# Fitting a helical minibinder to glutathione peroxidase

This site on a glutathione peroxidase from Pseudomonadota posed a mixed chemical problem. Its loops exposed polar backbone groups, aromatic side chains lay close by, and charges of both signs were scattered among them. A binder had to cover the greasy surface without stranding polar groups away from water. All structures and binding effects described here were computed, not measured.

Target sequence: MNAWIPAALALLLAAPATRAEAPLLEHDYRRLASEEVVNLAETYGGDVLLIVNTASKCGFTPQYEGLEALHAAYAAQGFAVLGFPSNDFRGQEPGSEEEIRDFCTLTYGVQFPMFEKVVVTGEAATPLYRELSAAAGEAPGWNFHKYLVGRDGRLIASFGSRTKPDDAELVAAIEAALAAPRPPR

Starting minibinder, 65 residues: MTEAERLLRAPEDRLRAMMETVEALFKRFKASGSGEEKDRLRDAIKAVNRGMEPTDIFIMDAFLQ

Modelled complex:
Amino acid sequence: MNAWIPAALALLLAAPATRAEAPLLEHDYRRLASEEVVNLAETYGGDVLLIVNTASKCGFTPQYEGLEALHAAYAAQGFAVLGFPSNDFRGQEPGSEEEIRDFCTLTYGVQFPMFEKVVVTGEAATPLYRELSAAAGEAPGWNFHKYLVGRDGRLIASFGSRTKPDDAELVAAIEAALAAPRPPR
Amino acid sequence: MTEAERLLRAPEDRLRAMMETVEALFKRFKASGSGEEKDRLRDAIKAVNRGMEPTDIFIMDAFLQ
Repeated sequence: MNAWIPAALALLLAAPATRAEAPLLEHDYRRLASEEVVNLAETYGGDVLLIVNTASKCGFTPQYEGLEALHAAYAAQGFAVLGFPSNDFRGQEPGSEEEIRDFCTLTYGVQFPMFEKVVVTGEAATPLYRELSAAAGEAPGWNFHKYLVGRDGRLIASFGSRTKPDDAELVAAIEAALAAPRPPR
Repeated sequence: MTEAERLLRAPEDRLRAMMETVEALFKRFKASGSGEEKDRLRDAIKAVNRGMEPTDIFIMDAFLQ
């Protein structure tokens, strides 16, 4: 006896998976000191991403140079550093977006993508950081917290502010993530 | 202000002063036409920033918690 299974039930379970928004990257952010709005999934989907909250007046600002070096070293393999300025930690990012851009560029040579200033902790956290924090089981503890996001738009790892950009575990995690094939366009 | 209140505010006052120092140094950096002066100012900015590590500034807050 052949029981007929309704094709409609099978189609409902299958259809939305390929159209689902990337879990972390379906958010719009404005580029730092610019009018350009970027959908992160559209622009960076398929790349390995290191997402970092930053501050200009912080003891960890030497990490800007190391982050730039990571960005430059791996860009051809589909890697980017995404910087999100935040004033959350002791008001260490009080300036305008123009002041932030000028500071990181001229003092530390930053050329990796930077975005509008955001809240990264608490109930007011921007949607991206709320979702990163939930996926990692930890919010940023200070300036220069790092989230590693894979080519599939899913969180791979969370690294505290004291993890330097040249840290062996961080670099190994980036290289392992880059070994995954890029999704087809 | 009591001595206790002064001790509790010293890390925040020091942080504010260092942040203001960085701001002033960066203003001079942008206004300078001298490459040698710009290099000295960049080095000074980086040195003041390094003094703002959490353990260097907030040991008193953590100690009083």

The binder's first helix ran past target Lys57, Phe103 and Leu106, while its second reached the target's Ser56 to Phe60 loop. Below, residues belong to the binder unless identified as the target's.

## Design 1: M19F and F58W

The predicted consequence of M19F and F58W was greatly weakened binding. Met19, in the first helix, had rested against target Lys57, Gln92 and Pro94, while Phe58, in the second, grazed target Arg90. No reliable binding geometry emerged. Bulkier rings may have fitted poorly, but neither replacement could be blamed individually. The starting design remained the current lead.

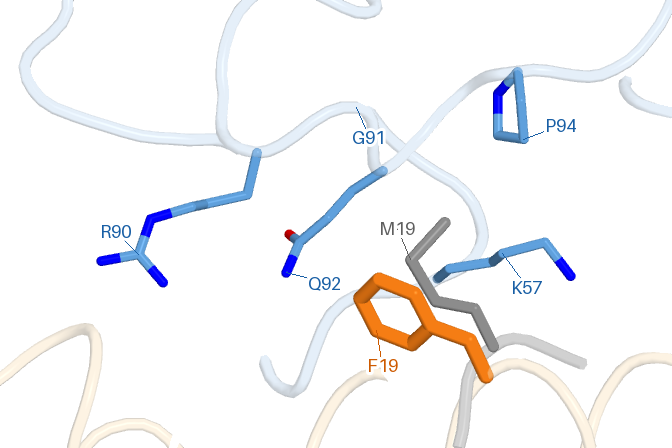
M19F near target Lys57, Arg90, Gln92 and Pro94, with the old side chain gray, the new one orange and target residues blue. In every panel, a dashed line is a polar contact in that particular model; a bond that most other predictions lack is treated as absent in the text.

## Design 2: F63E

Taken alone, F63E gave a variant that, by prediction, might well bind more tightly than the current lead. Neither side chain at this second-helix position touched the target consistently, although Glu23 no longer sat near the like-charged target Glu99. Glutamate may have suited an exposed position better, but local contacts did not explain the gain. F63E was carried forward.

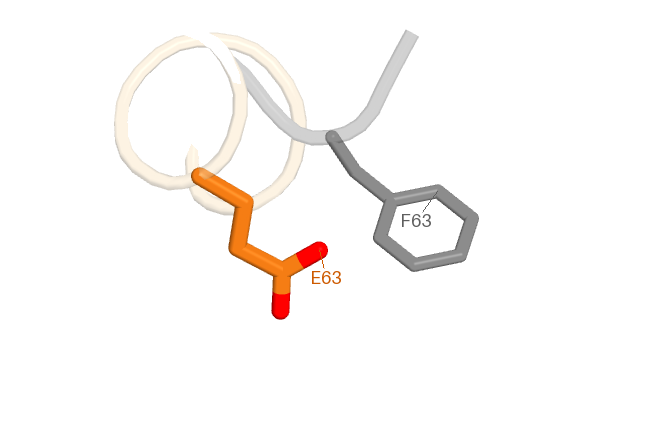
F63E, with the old binder laid onto the new pose and no target residue close enough to draw.

## Design 3: E20R and A44E

The E20R and A44E variant was predicted to bind about as well as the current lead. These positions, one on each helix, made no lasting target contact before or after. Arg16 gained a hydrogen bond to the backbone of target Arg90 without evident benefit, and the pair was not kept.

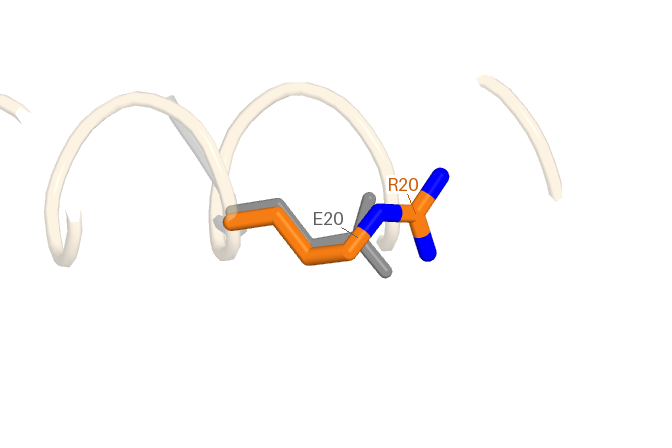
E20R, with no target residue near enough to show.

## Design 4: R42Y and E53R

Against the target, the R42Y and E53R form was predicted to perform far worse than the current lead. In the second helix, Arg42 had hydrogen-bonded to the backbone of target Leu106 and touched target Thr107, while Glu53 lay against target Gly59 and Phe60. The variant could not be placed with confidence and was dropped. Tyrosine may have been unable to reproduce arginine's backbone bond, though either replacement could have been responsible.

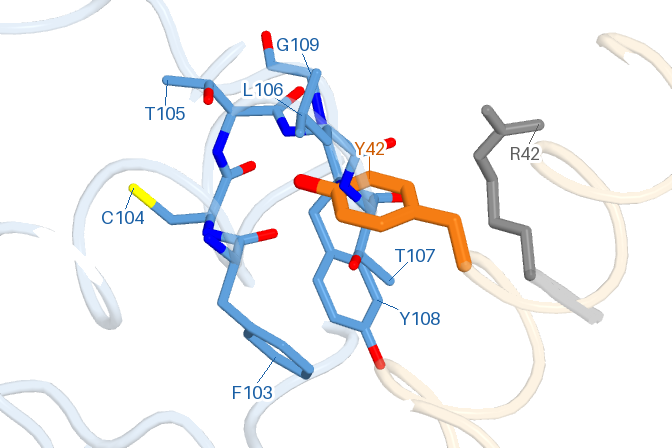
R42Y, with the variant laid onto the earlier design's pose, near target Leu106, Thr107 and Tyr108.

## Design 5: K30H

When K30H was introduced into the current lead, predicted binding declined sharply. Lys30, in the first helix, had formed a salt bridge with target Asp102, and the variant had no dependable pose. The short, rigid histidine plausibly lacked the reach of a long, flexible side chain, so charge need not have been the cause. Lysine stayed.

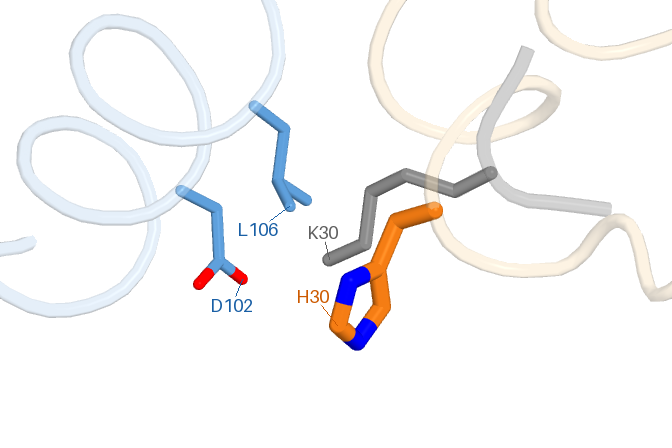
K30H beside target Asp102 and Leu106.

## Design 6: N49H and M52Q

The computed consequence of N49H and M52Q, both in the second helix, was weakened binding. Asn49 had hydrogen-bonded to target Tyr108 and the backbone of target Ser56 and Gly59. Histidine lost the bond to target Gly59 but packed more broadly, reaching target Thr61 and Phe103. Met52 had covered target Lys57 and Cys58, whereas glutamine only brushed target Gly59. Either change could have loosened the fit against the loop, and neither was kept.

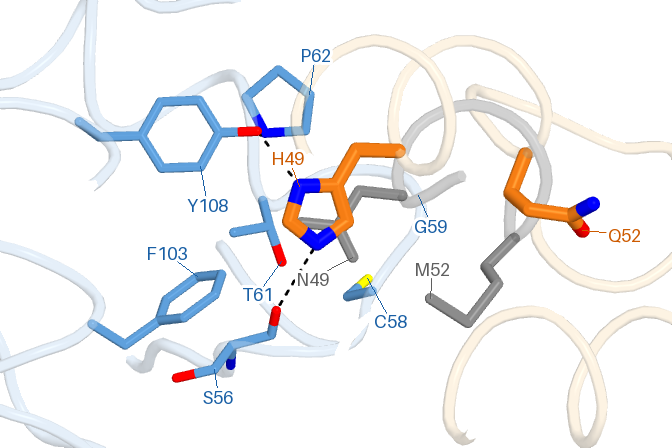
N49H and M52Q among target Ser56, Cys58, Gly59, Phe103 and Tyr108.

## Design 7: R42L and N49W

Taken as a pair, R42L and N49W gave a variant expected to bind far less tightly than the current lead. No convincing complex was obtained. Leucine's side chain could not donate Arg42's hydrogen bond to target Leu106, and tryptophan was probably too large for Asn49's place between target Ser56 and Tyr108. Both were discarded.

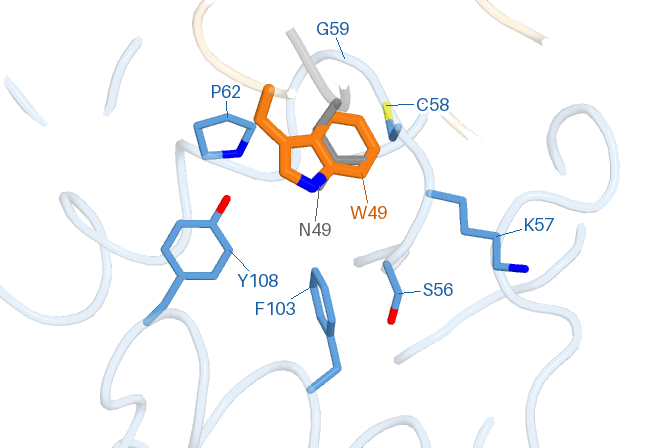
N49W with target Ser56 through Gly59, Pro62, Phe103 and Tyr108.

## Design 8: E36R and G51A

The E36R and G51A variant was predicted to bind more avidly than the current lead. Neither second-helix position held a steady target contact before or after. Elsewhere, Asp56 gained a hydrogen bond to the backbone of target Gly59 as Asn49 lost its own, and some packing shifted. Alanine favors helices more than glycine does, so a steadier helix was one possible cause, but the replacements were not separated. Both were carried forward.

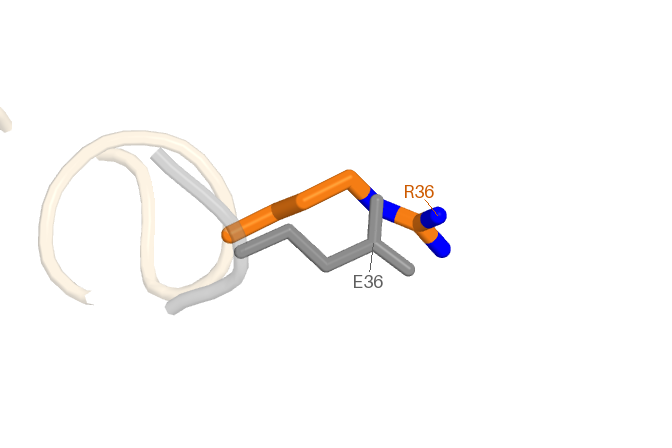
E36R, with no target residue within drawing distance.

## Design 9: L15Y and K30N

Against the target, the modelled L15Y and K30N form performed far worse than the current lead. In the first helix, Tyr15 kept leucine's contact with target Arg90 and added a hydrogen bond to target Gln92. Asn30 gave up the packing and salt bridge with target Asp102, touching target Glu99 instead. Given K30H, shortening position 30 seemed the likelier cause. The pair was set aside.

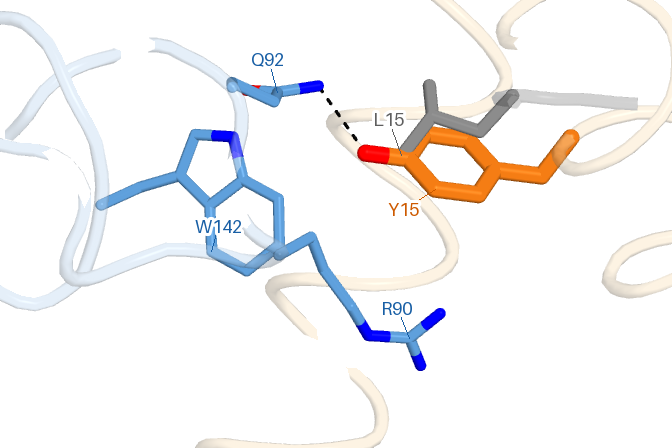
L15Y near target Arg90, Gln92 and Trp142.

## Design 10: M19D and F26I

When M19D and F26I entered the current lead's first helix, computed binding fell steeply. Asp19 retained contact with target Lys57 but lost target Gln92, and Ile26 retained target Phe103 but lost target Asp102. Leu15 and Val22 also lost packing. Putting a short, charged group in methionine's place may have loosened this helix face, although isoleucine could have contributed. Neither was retained.

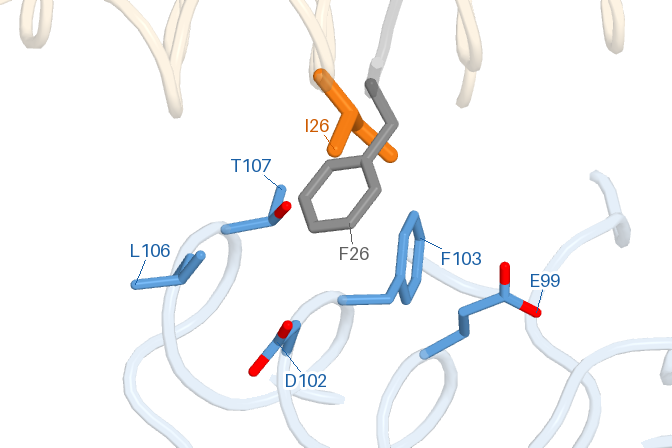
F26I facing target Asp102, Phe103 and Leu106.

## Design 11: E23Y

The predicted consequence of E23Y was preserved binding. Glu23, in the first helix, had formed a salt bridge with target Lys57 while lying near the negatively charged target Glu99. Tyrosine simply packed against that lysine. Losing an attraction and a repulsion together may have left the balance unchanged. The current lead kept glutamate.

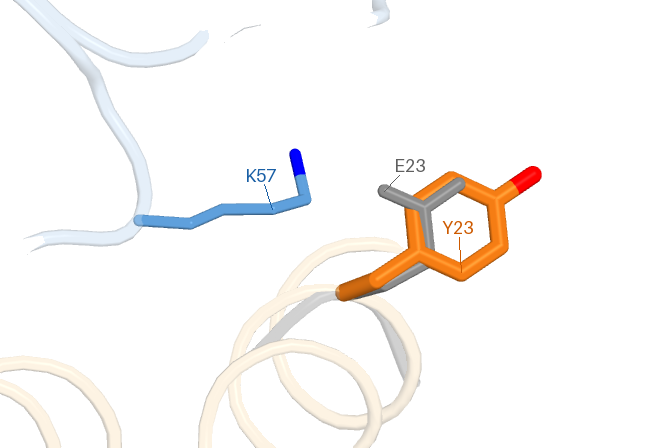
E23Y beside target Lys57.

## Design 12: F29I and D56L

Taken together, F29I and D56L gave a variant that, as modelled, might well bind less tightly than the current lead. Phe29 had leaned on target Leu106 from the first helix, whereas isoleucine scarcely reached target Thr107. In the second helix, Leu56 traded aspartate's hydrogen bonds to target Gly59, Gln92 and Trp142 for nonpolar contact with target Phe60 and Trp142. Ile57, Ile59 and Met60 lost contacts too. Poorer packing in either region could have explained the result, and the pair was dropped.

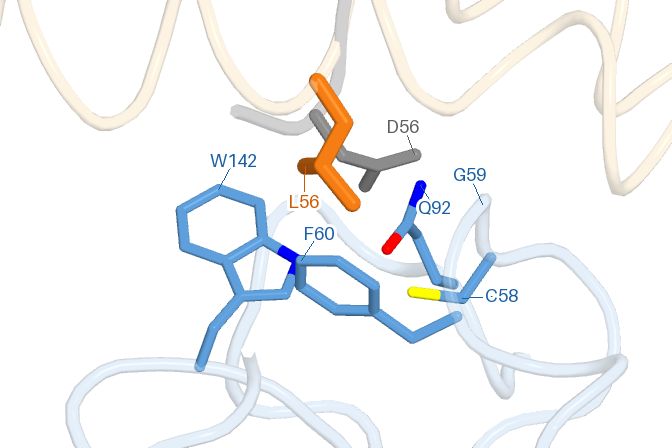
D56L among target Gly59, Phe60, Gln92 and Trp142.

## Design 13: F26S

The F26S variant was expected to bind about as well as the current lead. Phe26 had packed against target Asp102 and Phe103, and serine only skimmed the latter. The ring evidently contributed less than its contacts suggested, which pointed toward M19D as the larger problem in design 10, without proving it. Phe26 stayed.

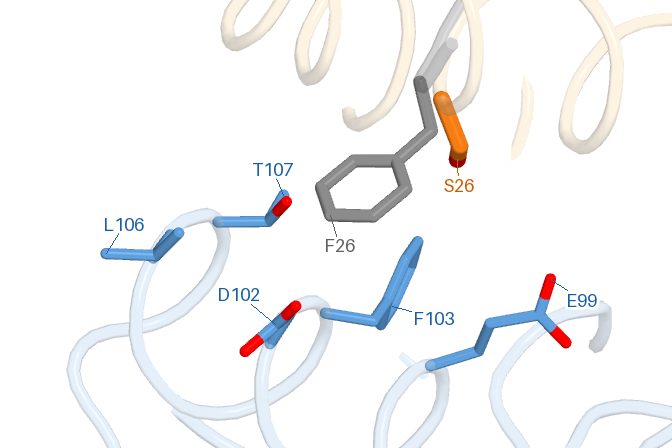
F26S opposite target Asp102, Phe103 and Leu106.

## Design 14: E23D and R50P

Against the target, the E23D and R50P form was computed to perform far worse than the current lead. Glu23 had paired with target Lys57, while Arg50 hardly touched target Pro62. The variant yielded no trustworthy pose and was discarded. Proline, lacking a backbone amide hydrogen, probably disrupted the second helix, although shortening the acid at position 23 might also have mattered.

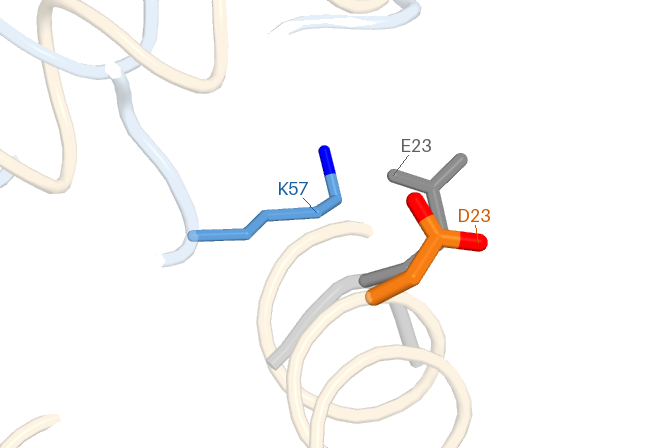
E23D near target Lys57, with the variant laid onto the earlier design's pose.

## Design 15: K30M and D56E

When K30M and D56E were introduced into the current lead, predicted binding held steady. Met30 lost the salt bridge but lay along target Asp102 and Leu106. Glu56 preserved the hydrogen bonds to target Gly59, Gln92 and Trp142 and also touched target Cys58. Unless glutamate masked a loss, length and flexibility seemed to matter more than charge at position 30. The pair was not adopted.

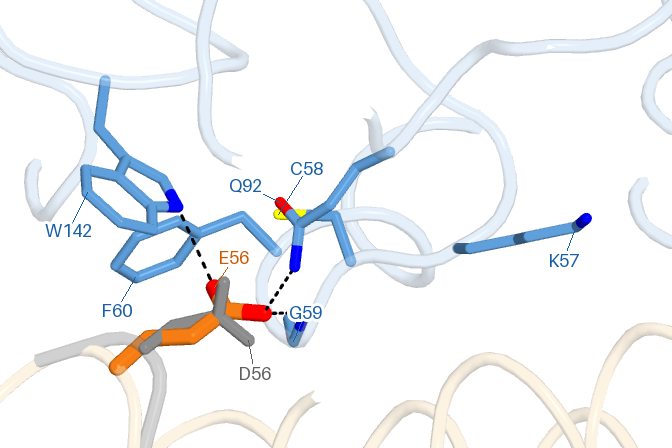
D56E with target Cys58, Gly59, Gln92 and Trp142.

## Design 16: D56S

The modelled consequence of D56S was essentially unchanged binding. Serine gave up aspartate's hydrogen bonds and made only glancing contact with target Gly59, Phe60 and Trp142, while Glu53 gained a salt bridge with target Lys164. Those hydrogen bonds thus appeared dispensable or replaceable, so their loss alone was unlikely to explain design 12. Asp56 remained.

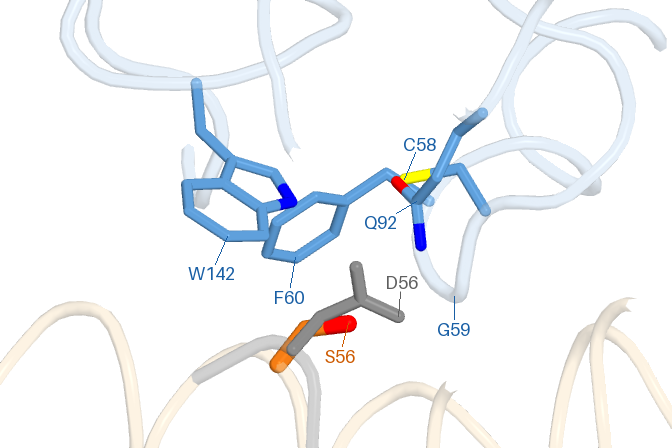
D56S near target Gly59, Phe60, Gln92 and Trp142.

## Design 17: N49I and E53N

Taken jointly, N49I and E53N gave a variant predicted to bind much less tightly than the current lead. Ile49 packed against target Pro62, Phe103 and Tyr108 but lost asparagine's hydrogen bonds to that tyrosine and to the backbone of target Ser56 and Cys58. Asn53 lost glutamate's contact with target Gly59 and Phe60. Covering polar groups without offering them partners was a plausible cost, though N49I was not tested alone. Both were left behind.

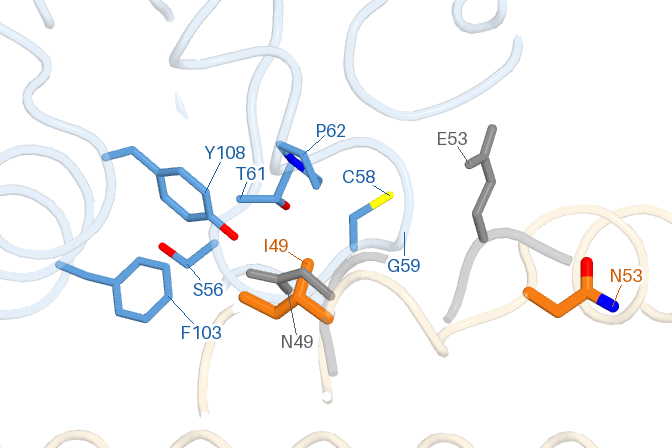
N49I and E53N with target Ser56, Cys58, Gly59, Pro62 and Tyr108.

## Design 18: E12M and E63D

The E12M and E63D variant was computed to bind more avidly than the current lead. By this stage, both Glu12 in the first helix and Glu63 formed salt bridges with target Arg90. Met12 packed against that arginine instead, as Leu15 lost contact with it. Asp63 kept its bridge and also touched target Trp142. Combining charge pairing with nonpolar cover may have suited the arginine, but neither replacement could claim the credit alone. Both were kept.

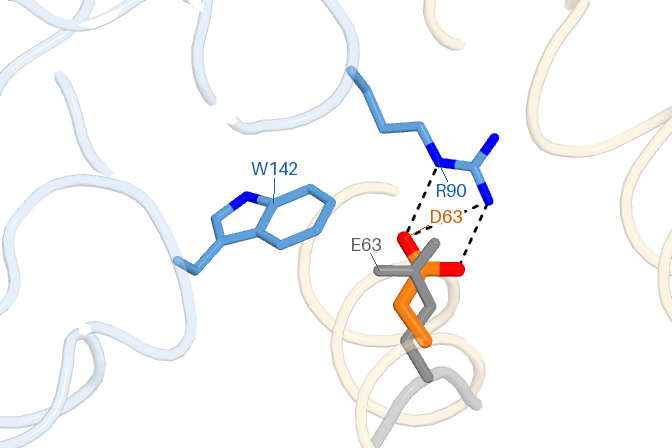
E63D beside target Arg90 and Trp142.

## What this target wanted from a binder

Design 18 was the best overall, with far better predicted binding than the start and a confidently modelled interface. It carried E12M, E36R, G51A and F63D, the last by way of glutamate.

Final sequence: MTEAERLLRAPMDRLRAMMETVEALFKRFKASGSGREKDRLRDAIKAVNRAMEPTDIFIMDADLQ

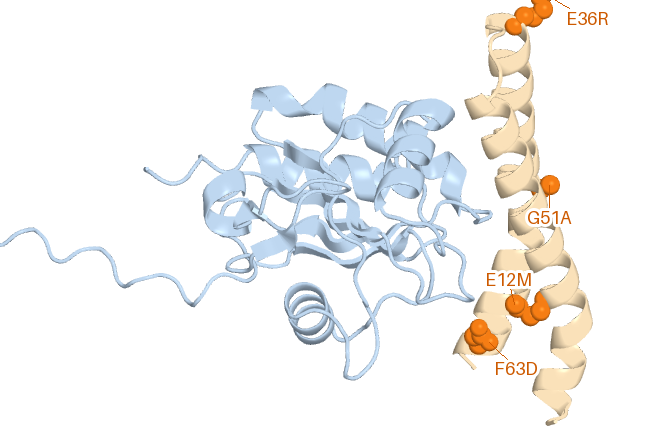
The final complex, with the target pale blue, the binder pale orange and side chains that differ from the start as orange spheres.

The predictions favored a compact polar side chain, Asn49, bonded to the target's loop backbone and to target Tyr108. Around it, flexible Met19 and Met52 packed against target Lys57, Val22 and Ile45 covered target Phe103, and Phe29 and Arg42 engaged target Leu106. Position 30 appeared to need a long, flexible side chain beside target Asp102. Near target Arg90, the favored combination was an acid at position 63 and methionine at 12, while Arg36 and Ala51 helped jointly without steady target contact. Positions 23, 26 and 56 tolerated some quite different side chains.

The predictions disfavored histidine at position 30 most directly. They also went against designs with bulky or nonpolar residues at 49, a ring or an acid at 19, loss of Arg42, or proline within the second helix, although these warnings rested on paired replacements and were less certain.